# A minibinder against a Corynebacterium DUF1877 family protein

The binder covered a surface of this DUF1877 family protein made of an acidic helical face, a neighboring patch of hydrophobic side chains, an aspartate-rich loop and both ends of the chain. The starting design, 63 residues long, met that surface mainly through helix 3, with further contacts from helix 1 and its N-terminal loop.

Target sequence: MIIPIYIAFHADDYTHLNSAAASERHTAIKDSIENKSRPITDIDVAFEDTIEALAETLDPSTASGIVFGTADWDGEDLTDGMRITTPEQVTEYAAALESLDPDEFDDPDPIDTLTDFYTAARDRGDAVAVYFN

Starting binder sequence: NRPTIDEVFDYLLPELRERLPGAPEEEFEEFERAKEELQEKVSSPARLQIGIYDIYLEIKKGR

Folding the sequences together gives this model.
Amino acid sequence: MIIPIYIAFHADDYTHLNSAAASERHTAIKDSIENKSRPITDIDVAFEDTIEALAETLDPSTASGIVFGTADWDGEDLTDGMRITTPEQVTEYAAALESLDPDEFDDPDPIDTLTDFYTAARDRGDAVAVYFN
Amino acid sequence: NRPTIDEVFDYLLPELRERLPGAPEEEFEEFERAKEELQEKVSSPARLQIGIYDIYLEIKKGR
């Protein structure tokens, strides 16, 4: 089971990396993890139950975008999974997460973690990358 | 070490099958067929895992 790791990229870095080679994106992600140079979080193995719970309240594509990212950001030659959510979509996902009632969920803690991460990223204007380690 | 494509299937399919108790056999056969198509087209274990979960969520919603 491959756990998604969430990394927030400042808009300027996202714009540059989005037009760069996939290997440069991979290097930036690995540097972020190794050096703690960007906001980073995960919900460990809870991602499976969390995407299922979100899909019951939100539509499945929104749940998948929140938990797995929206668009492929890896290259054909890379085996590491990398997905990206644009700053505009991050704003939409933050709003969707904020609309949820935590009392409706059996385990709200992973949802609270994602809500805190996405809303903080929205407030900075960041994109959010998802790395599959 | 990163899981292989075969290891992703071996873990995920039994677990997701268990989460769909009482699912009609026809839906599960469609899931297995989609898995085989994904396995042929996908070069990354991560993309495969994402694809399997997306299929699972659509099957569950359609119930």

All structures and binding effects described here were computed, and none was measured. Each mutant was built on, and compared with, the best design up to that point, called the incumbent.

## Helix 3 and the target's helical face

Pro45Ile + Leu57Ile + Lys60His was a far poorer predicted binder than the starting design. In the original, the binder's Leu57 lay against target Ile51 and Ala55, its Lys60 formed salt bridges with target Glu52 and Glu56, and its Pro45 only grazed the target. The mutant could not be placed reliably, so there were no new contacts to inspect. Histidine is shorter than lysine and mostly uncharged, and isoleucine branches closer to the backbone than leucine. Either difference could have mattered, but their effects were not separated.

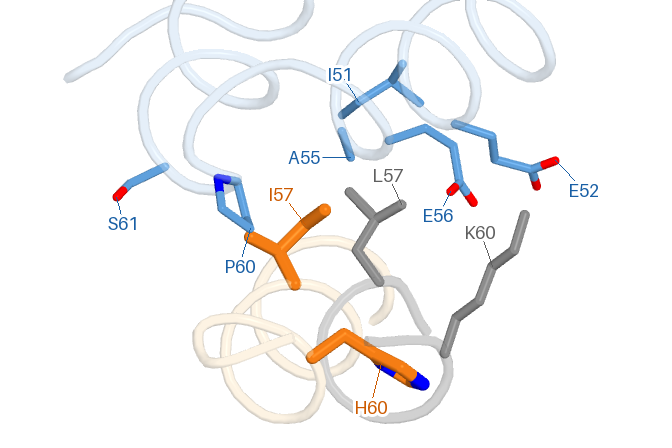
Leu57Ile and Lys60His near target Ile51, Glu52, Ala55 and Glu56, with old side chains in gray, new ones in orange and target residues in blue. In every panel, a dashed line is a polar contact in that particular model; a bond that most other predictions lack is treated as absent in the text.

Tyr53Gln was computed to be strongly unfavorable. The binder's tyrosine had rested on target Phe47, Glu48 and Phe68 while hydrogen bonding to Glu48, and without it no dependable bound arrangement emerged. Glutamine can form hydrogen bonds but has no broad, flat face, which suggested that the ring was an anchor of the interface.

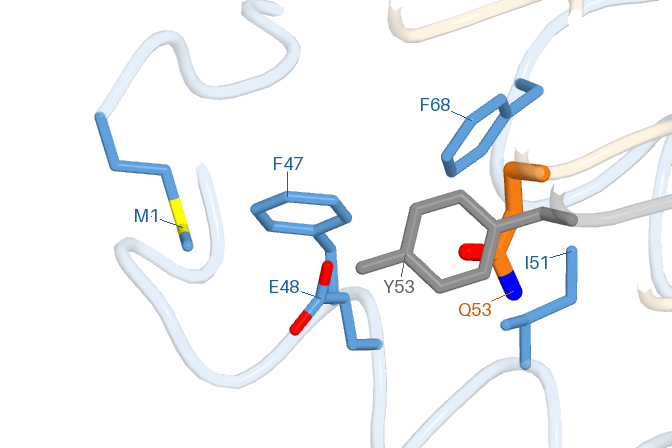
Tyr53Gln beside target Phe47, Glu48, Ile51 and Phe68.

## Helix 1 and the acidic patch

Tyr11His + Glu15Arg was predicted to improve binding. The binder's Glu15 had placed a negative charge near target Glu48, whereas the arginine packed against that residue and made salt bridges to it and to target Asp49. His11 kept the tyrosine's contact with target Met1 and added a hydrogen bond to Glu48, while the binder's Arg19 let go of Glu48. Exchanging repulsion for attraction was a plausible source of the gain, although the histidine may have contributed. Both substitutions were carried forward.

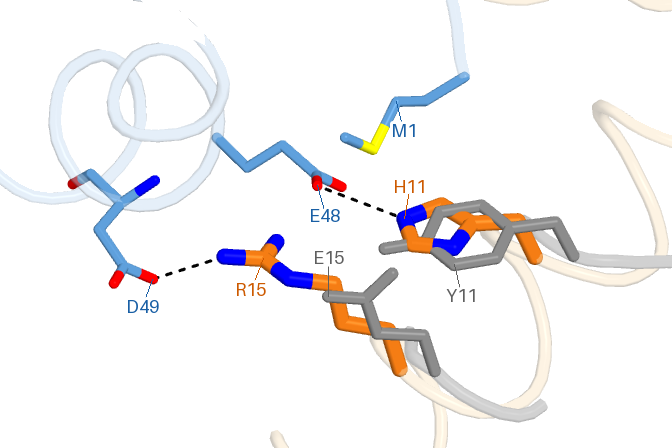
Tyr11His and Glu15Arg with target Met1, Glu48 and Asp49.

## The N-terminal loop and the early turns of helix 3

Ala46Gln + Gln49Trp made a poorer predicted binder. On the binder, Gln46 kept alanine's contact with target Phe132 and also reached Ile2 and Gly81. Trp49 lay against target Met1, Phe47 and Glu48 and hydrogen bonded to Glu48, but gave up the glutamine's packing and backbone hydrogen bond at target Ile2. The salt bridge from binder Arg2 to target Asp80 also disappeared. The extra bulk may have shifted the binder, though neither substitution could be blamed alone.

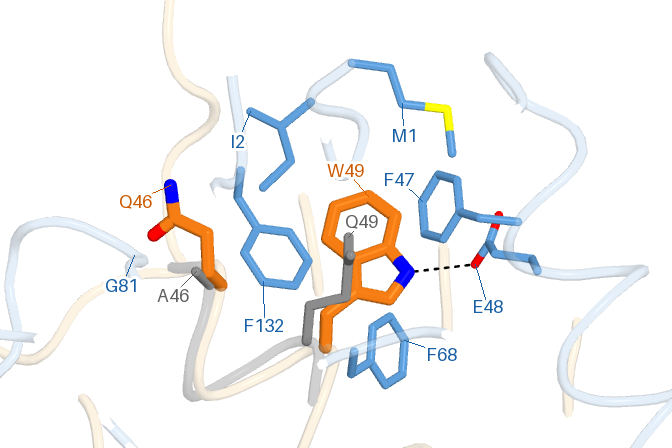
Ala46Gln and Gln49Trp among target Met1, Ile2, Phe47, Glu48 and Phe132.

Arg2Asn + Pro3Met + Ile50Val left predicted binding about the same, and the incumbent stayed. The binder's Asn2 made no lasting contact, forfeiting the arginine's salt bridge to target Asp80. Met3 touched target Met1 as well as proline's partner Ile2, and Val50 sat against target Phe68, Arg83 and Phe132, as isoleucine had. The result could have reflected either negligible effects or opposing ones.

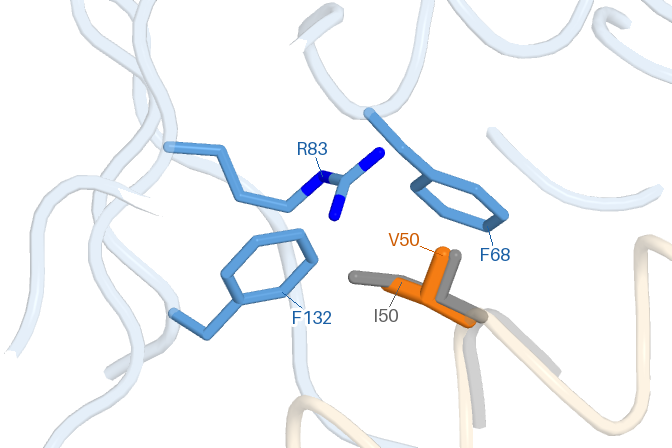
Ile50Val against target Phe68, Arg83 and Phe132.

Gln49Asn was predicted to impair binding severely. The binder's glutamine had hydrogen bonded to the backbone of target Ile2 and packed against Ile2 and Phe47, but the mutant yielded no trustworthy complex. Asparagine carries the same amide on a shorter stem, so it perhaps fell short of that backbone while offering too little nonpolar surface to compensate.

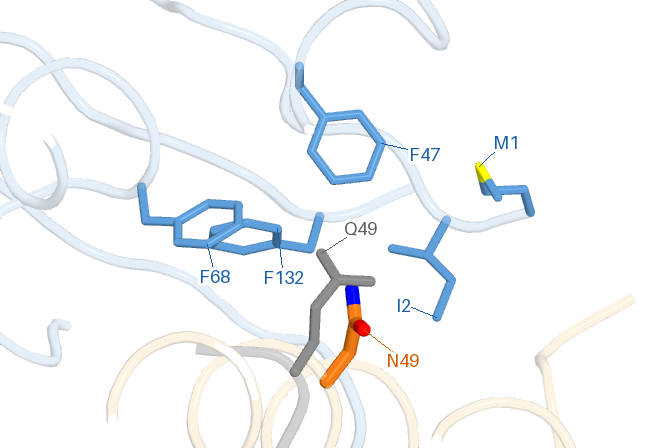
Gln49Asn near target Met1, Ile2, Phe47 and Phe68.

Ile50Val alone gave a better predicted binder and became the incumbent. Valine touched the same target residues as isoleucine: Phe68, Arg83 and Phe132. Elsewhere, binder Arg2 gained a hydrogen bond to the Phe132 backbone, and binder Pro3 and Val8 met target Met1, although binder Arg19 lost its salt bridge to target Asp49. The smaller side chain may have let the helix seat more comfortably. The result also suggested that the accompanying loop substitutions had masked this benefit earlier.

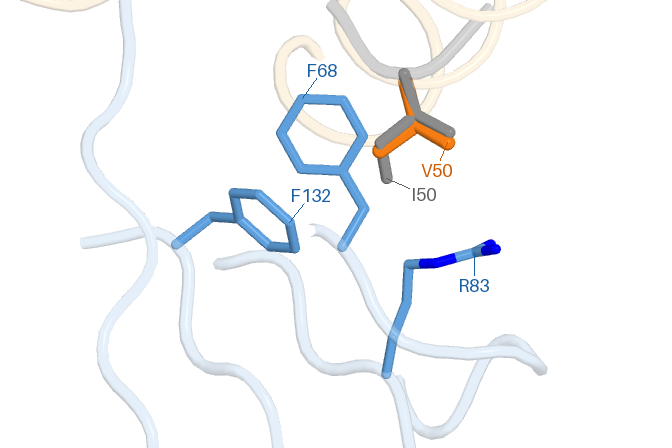
Ile50Val with target Phe68, Arg83 and Phe132.

Pro3Met + Ser44Thr was computed to be unfavorable. The binder's proline had touched target Met1 and Ile2, while methionine retained only Met1. Serine had just brushed target Asp74, and threonine instead leaned on target Thr79. Binder Arg19 gained salt bridges, but the hydrogen bonds from binder Arg2 to the target's Phe132 backbone and from binder His11 to target Glu48 were lost.

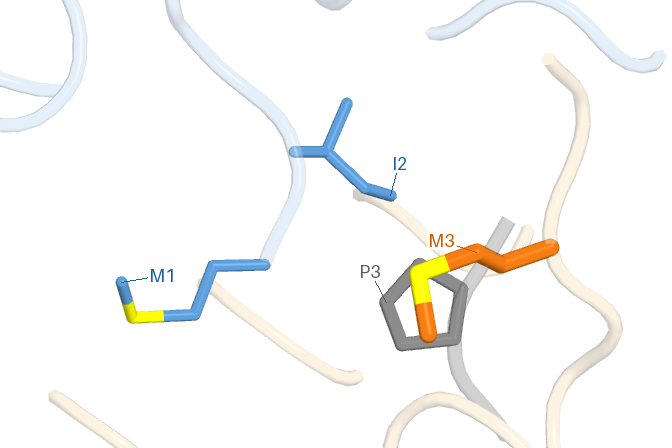
Pro3Met beside target Met1 and Ile2.

By itself, Pro3Met also impaired predicted binding, so the threonine was not needed to produce a decline. The methionine again missed target Ile2, and the same hydrogen bonds from binder Arg2 and His11 vanished. Proline restricts backbone motion, and it may have held the binder's N-terminal loop in a shape that a flexible side chain did not support.

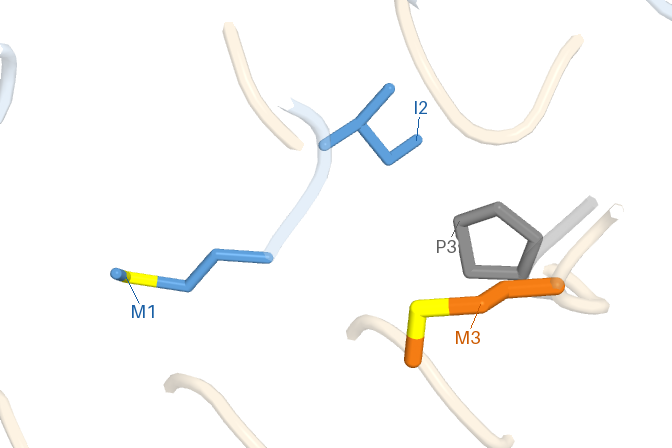
Pro3Met near target Met1 and Ile2, with the old binder overlaid on the new pose.

## The body of the binder

Leu16Phe + Glu27Asp + Leu38Ile was computed to be favorable, and all three substitutions entered the incumbent. None of these binder positions touched the target consistently, before or after. Contacts shifted elsewhere: binder Val8 moved from target Met1 to Ile2, binder Arg2 packed against target Asp80, and binder Gln49 regained target Phe47. Altered packing between the binder's helices was a possible cause, but the contacts neither explained the gain nor singled out a substitution.

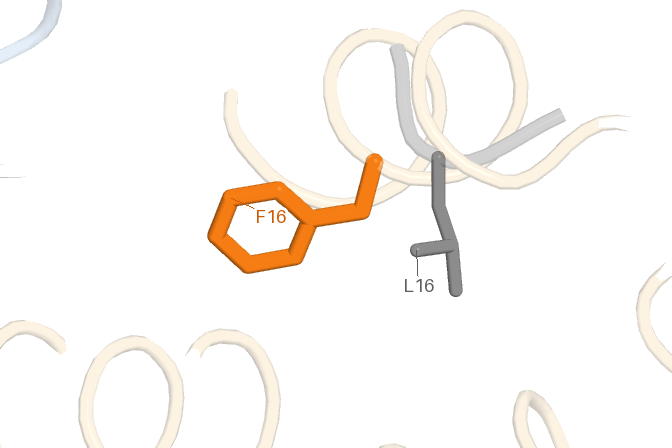
Leu16Phe, with no target residue near enough to be drawn.

With Glu26Ala + Gly62Ser, predicted binding was essentially unchanged. These binder positions, in helices 2 and 3, had no persistent target partner in either form, consistent with the lack of effect. The pair was not kept.

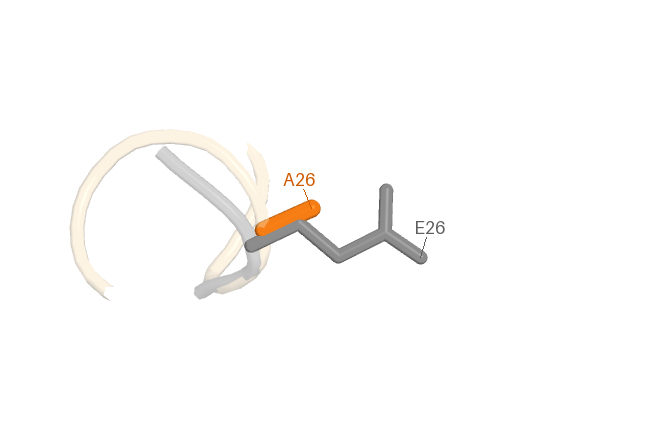
Glu26Ala, with no target residue close enough to appear.

## Hydrophobic and polar sites across the interface

Gln49Leu was computed to be roughly neutral and did not displace the incumbent. Leucine could not make the binder glutamine's hydrogen bond to the target's Ile2 backbone, but it kept the packing against Ile2 and Phe47 and extended it to target Met1, Phe68 and Phe132. Hydrophobic contact apparently paid for the missing bond. That fitted the asparagine result, since a short polar side chain might supply neither.

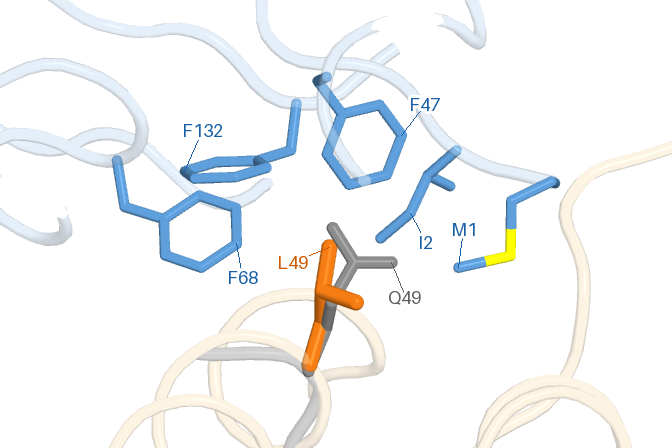
Gln49Leu among target Met1, Ile2, Phe47, Phe68 and Phe132.

Arg15Ile produced a poorer predicted binder. In the incumbent, the binder's arginine formed salt bridges with target Glu48, Asp49 and Glu52. Isoleucine made no sustained contact, and nearby binder His11 lost its hold on Glu48 as well. Because isoleucine brings no repelling charge, the decline suggested that arginine contributed real attraction beyond removing the original glutamate.

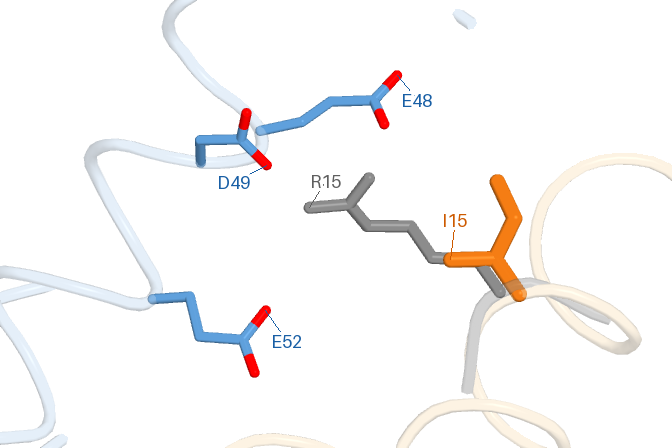
Arg15Ile facing target Glu48, Asp49 and Glu52.

Pro3Met + Lys35Met was predicted to impair binding. Binder position 3 exchanged proline's contact with target Ile2 for one with target Met1, while position 35 stayed clear of the target with either residue. The outcome matched that of Pro3Met alone, though a contribution from Lys35Met could not be excluded.

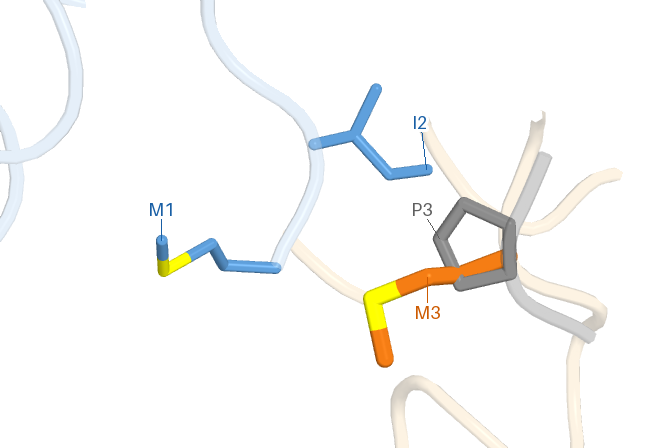
Pro3Met next to target Met1 and Ile2.

Arg2Ala + Gln49Asp + Val50Ala was computed to be highly unfavorable, and no convincing complex was found. The substitutions removed the binder side chains that paired with target Asp80, bonded to the target's Ile2 backbone and rested against target Phe68, Arg83 and Phe132. Aspartate would also have put a negative charge beside hydrophobic residues on an already acidic surface. Any of these changes could have contributed.

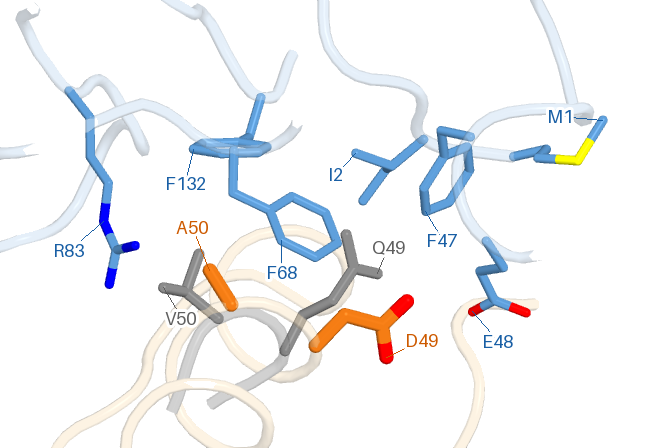
Gln49Asp and Val50Ala near target Ile2, Phe47, Phe68, Arg83 and Phe132.

Asp54Tyr made no appreciable difference to predicted binding and was not retained. The binder's aspartate had hydrogen bonded to target Ser64. Tyrosine instead lay against target Pro60 and Ser61, and binder Leu57 also reached Pro60. The new packing seemed to balance the lost bond.

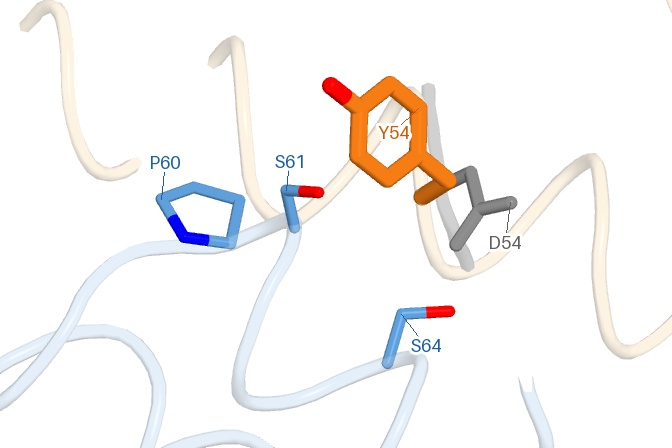
Asp54Tyr beside target Pro60, Ser61 and Ser64.

## The whole interface

The best design overall carried Tyr11His + Glu15Arg + Leu16Phe + Glu27Asp + Leu38Ile + Ile50Val. It was a far better predicted binder than the starting design, and its interface was modelled with confidence.

Final binder sequence: NRPTIDEVFDHLLPRFRERLPGAPEEDFEEFERAKEEIQEKVSSPARLQVGIYDIYLEIKKGR

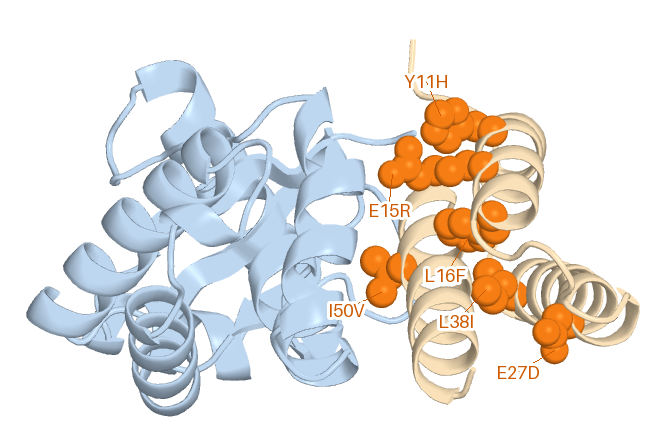
The final complex, with the target in pale blue, the binder in pale orange and side chains that differ from the start as orange spheres.

The predictions favored a helix 3 fitted closely to the target's hydrophobic patch. That meant tyrosine at binder position 53, against target Glu48, Ile51 and Phe68, and valine rather than isoleucine at 50. Position 49 suited either glutamine, reaching the target's Ile2 backbone, or leucine, packing more widely. Binder Leu57 continued the hydrophobic stripe, while position 54 accepted aspartate or tyrosine.

Around this core, the predictions favored positive charge and hydrogen bond donors facing the target's acids, most clearly binder Arg15, with His11 beside it at target Glu48. Binder Arg19 and Lys60 paired with target Glu52, Arg47 with target Asp72 and Asp74, and Arg2 with target Asp80, although none of these was tested alone. The changes to avoid, by these predictions, were glutamine in place of the ring at binder position 53, a short polar residue at 49, methionine in place of Pro3, and an acidic or nonpolar side chain at 15.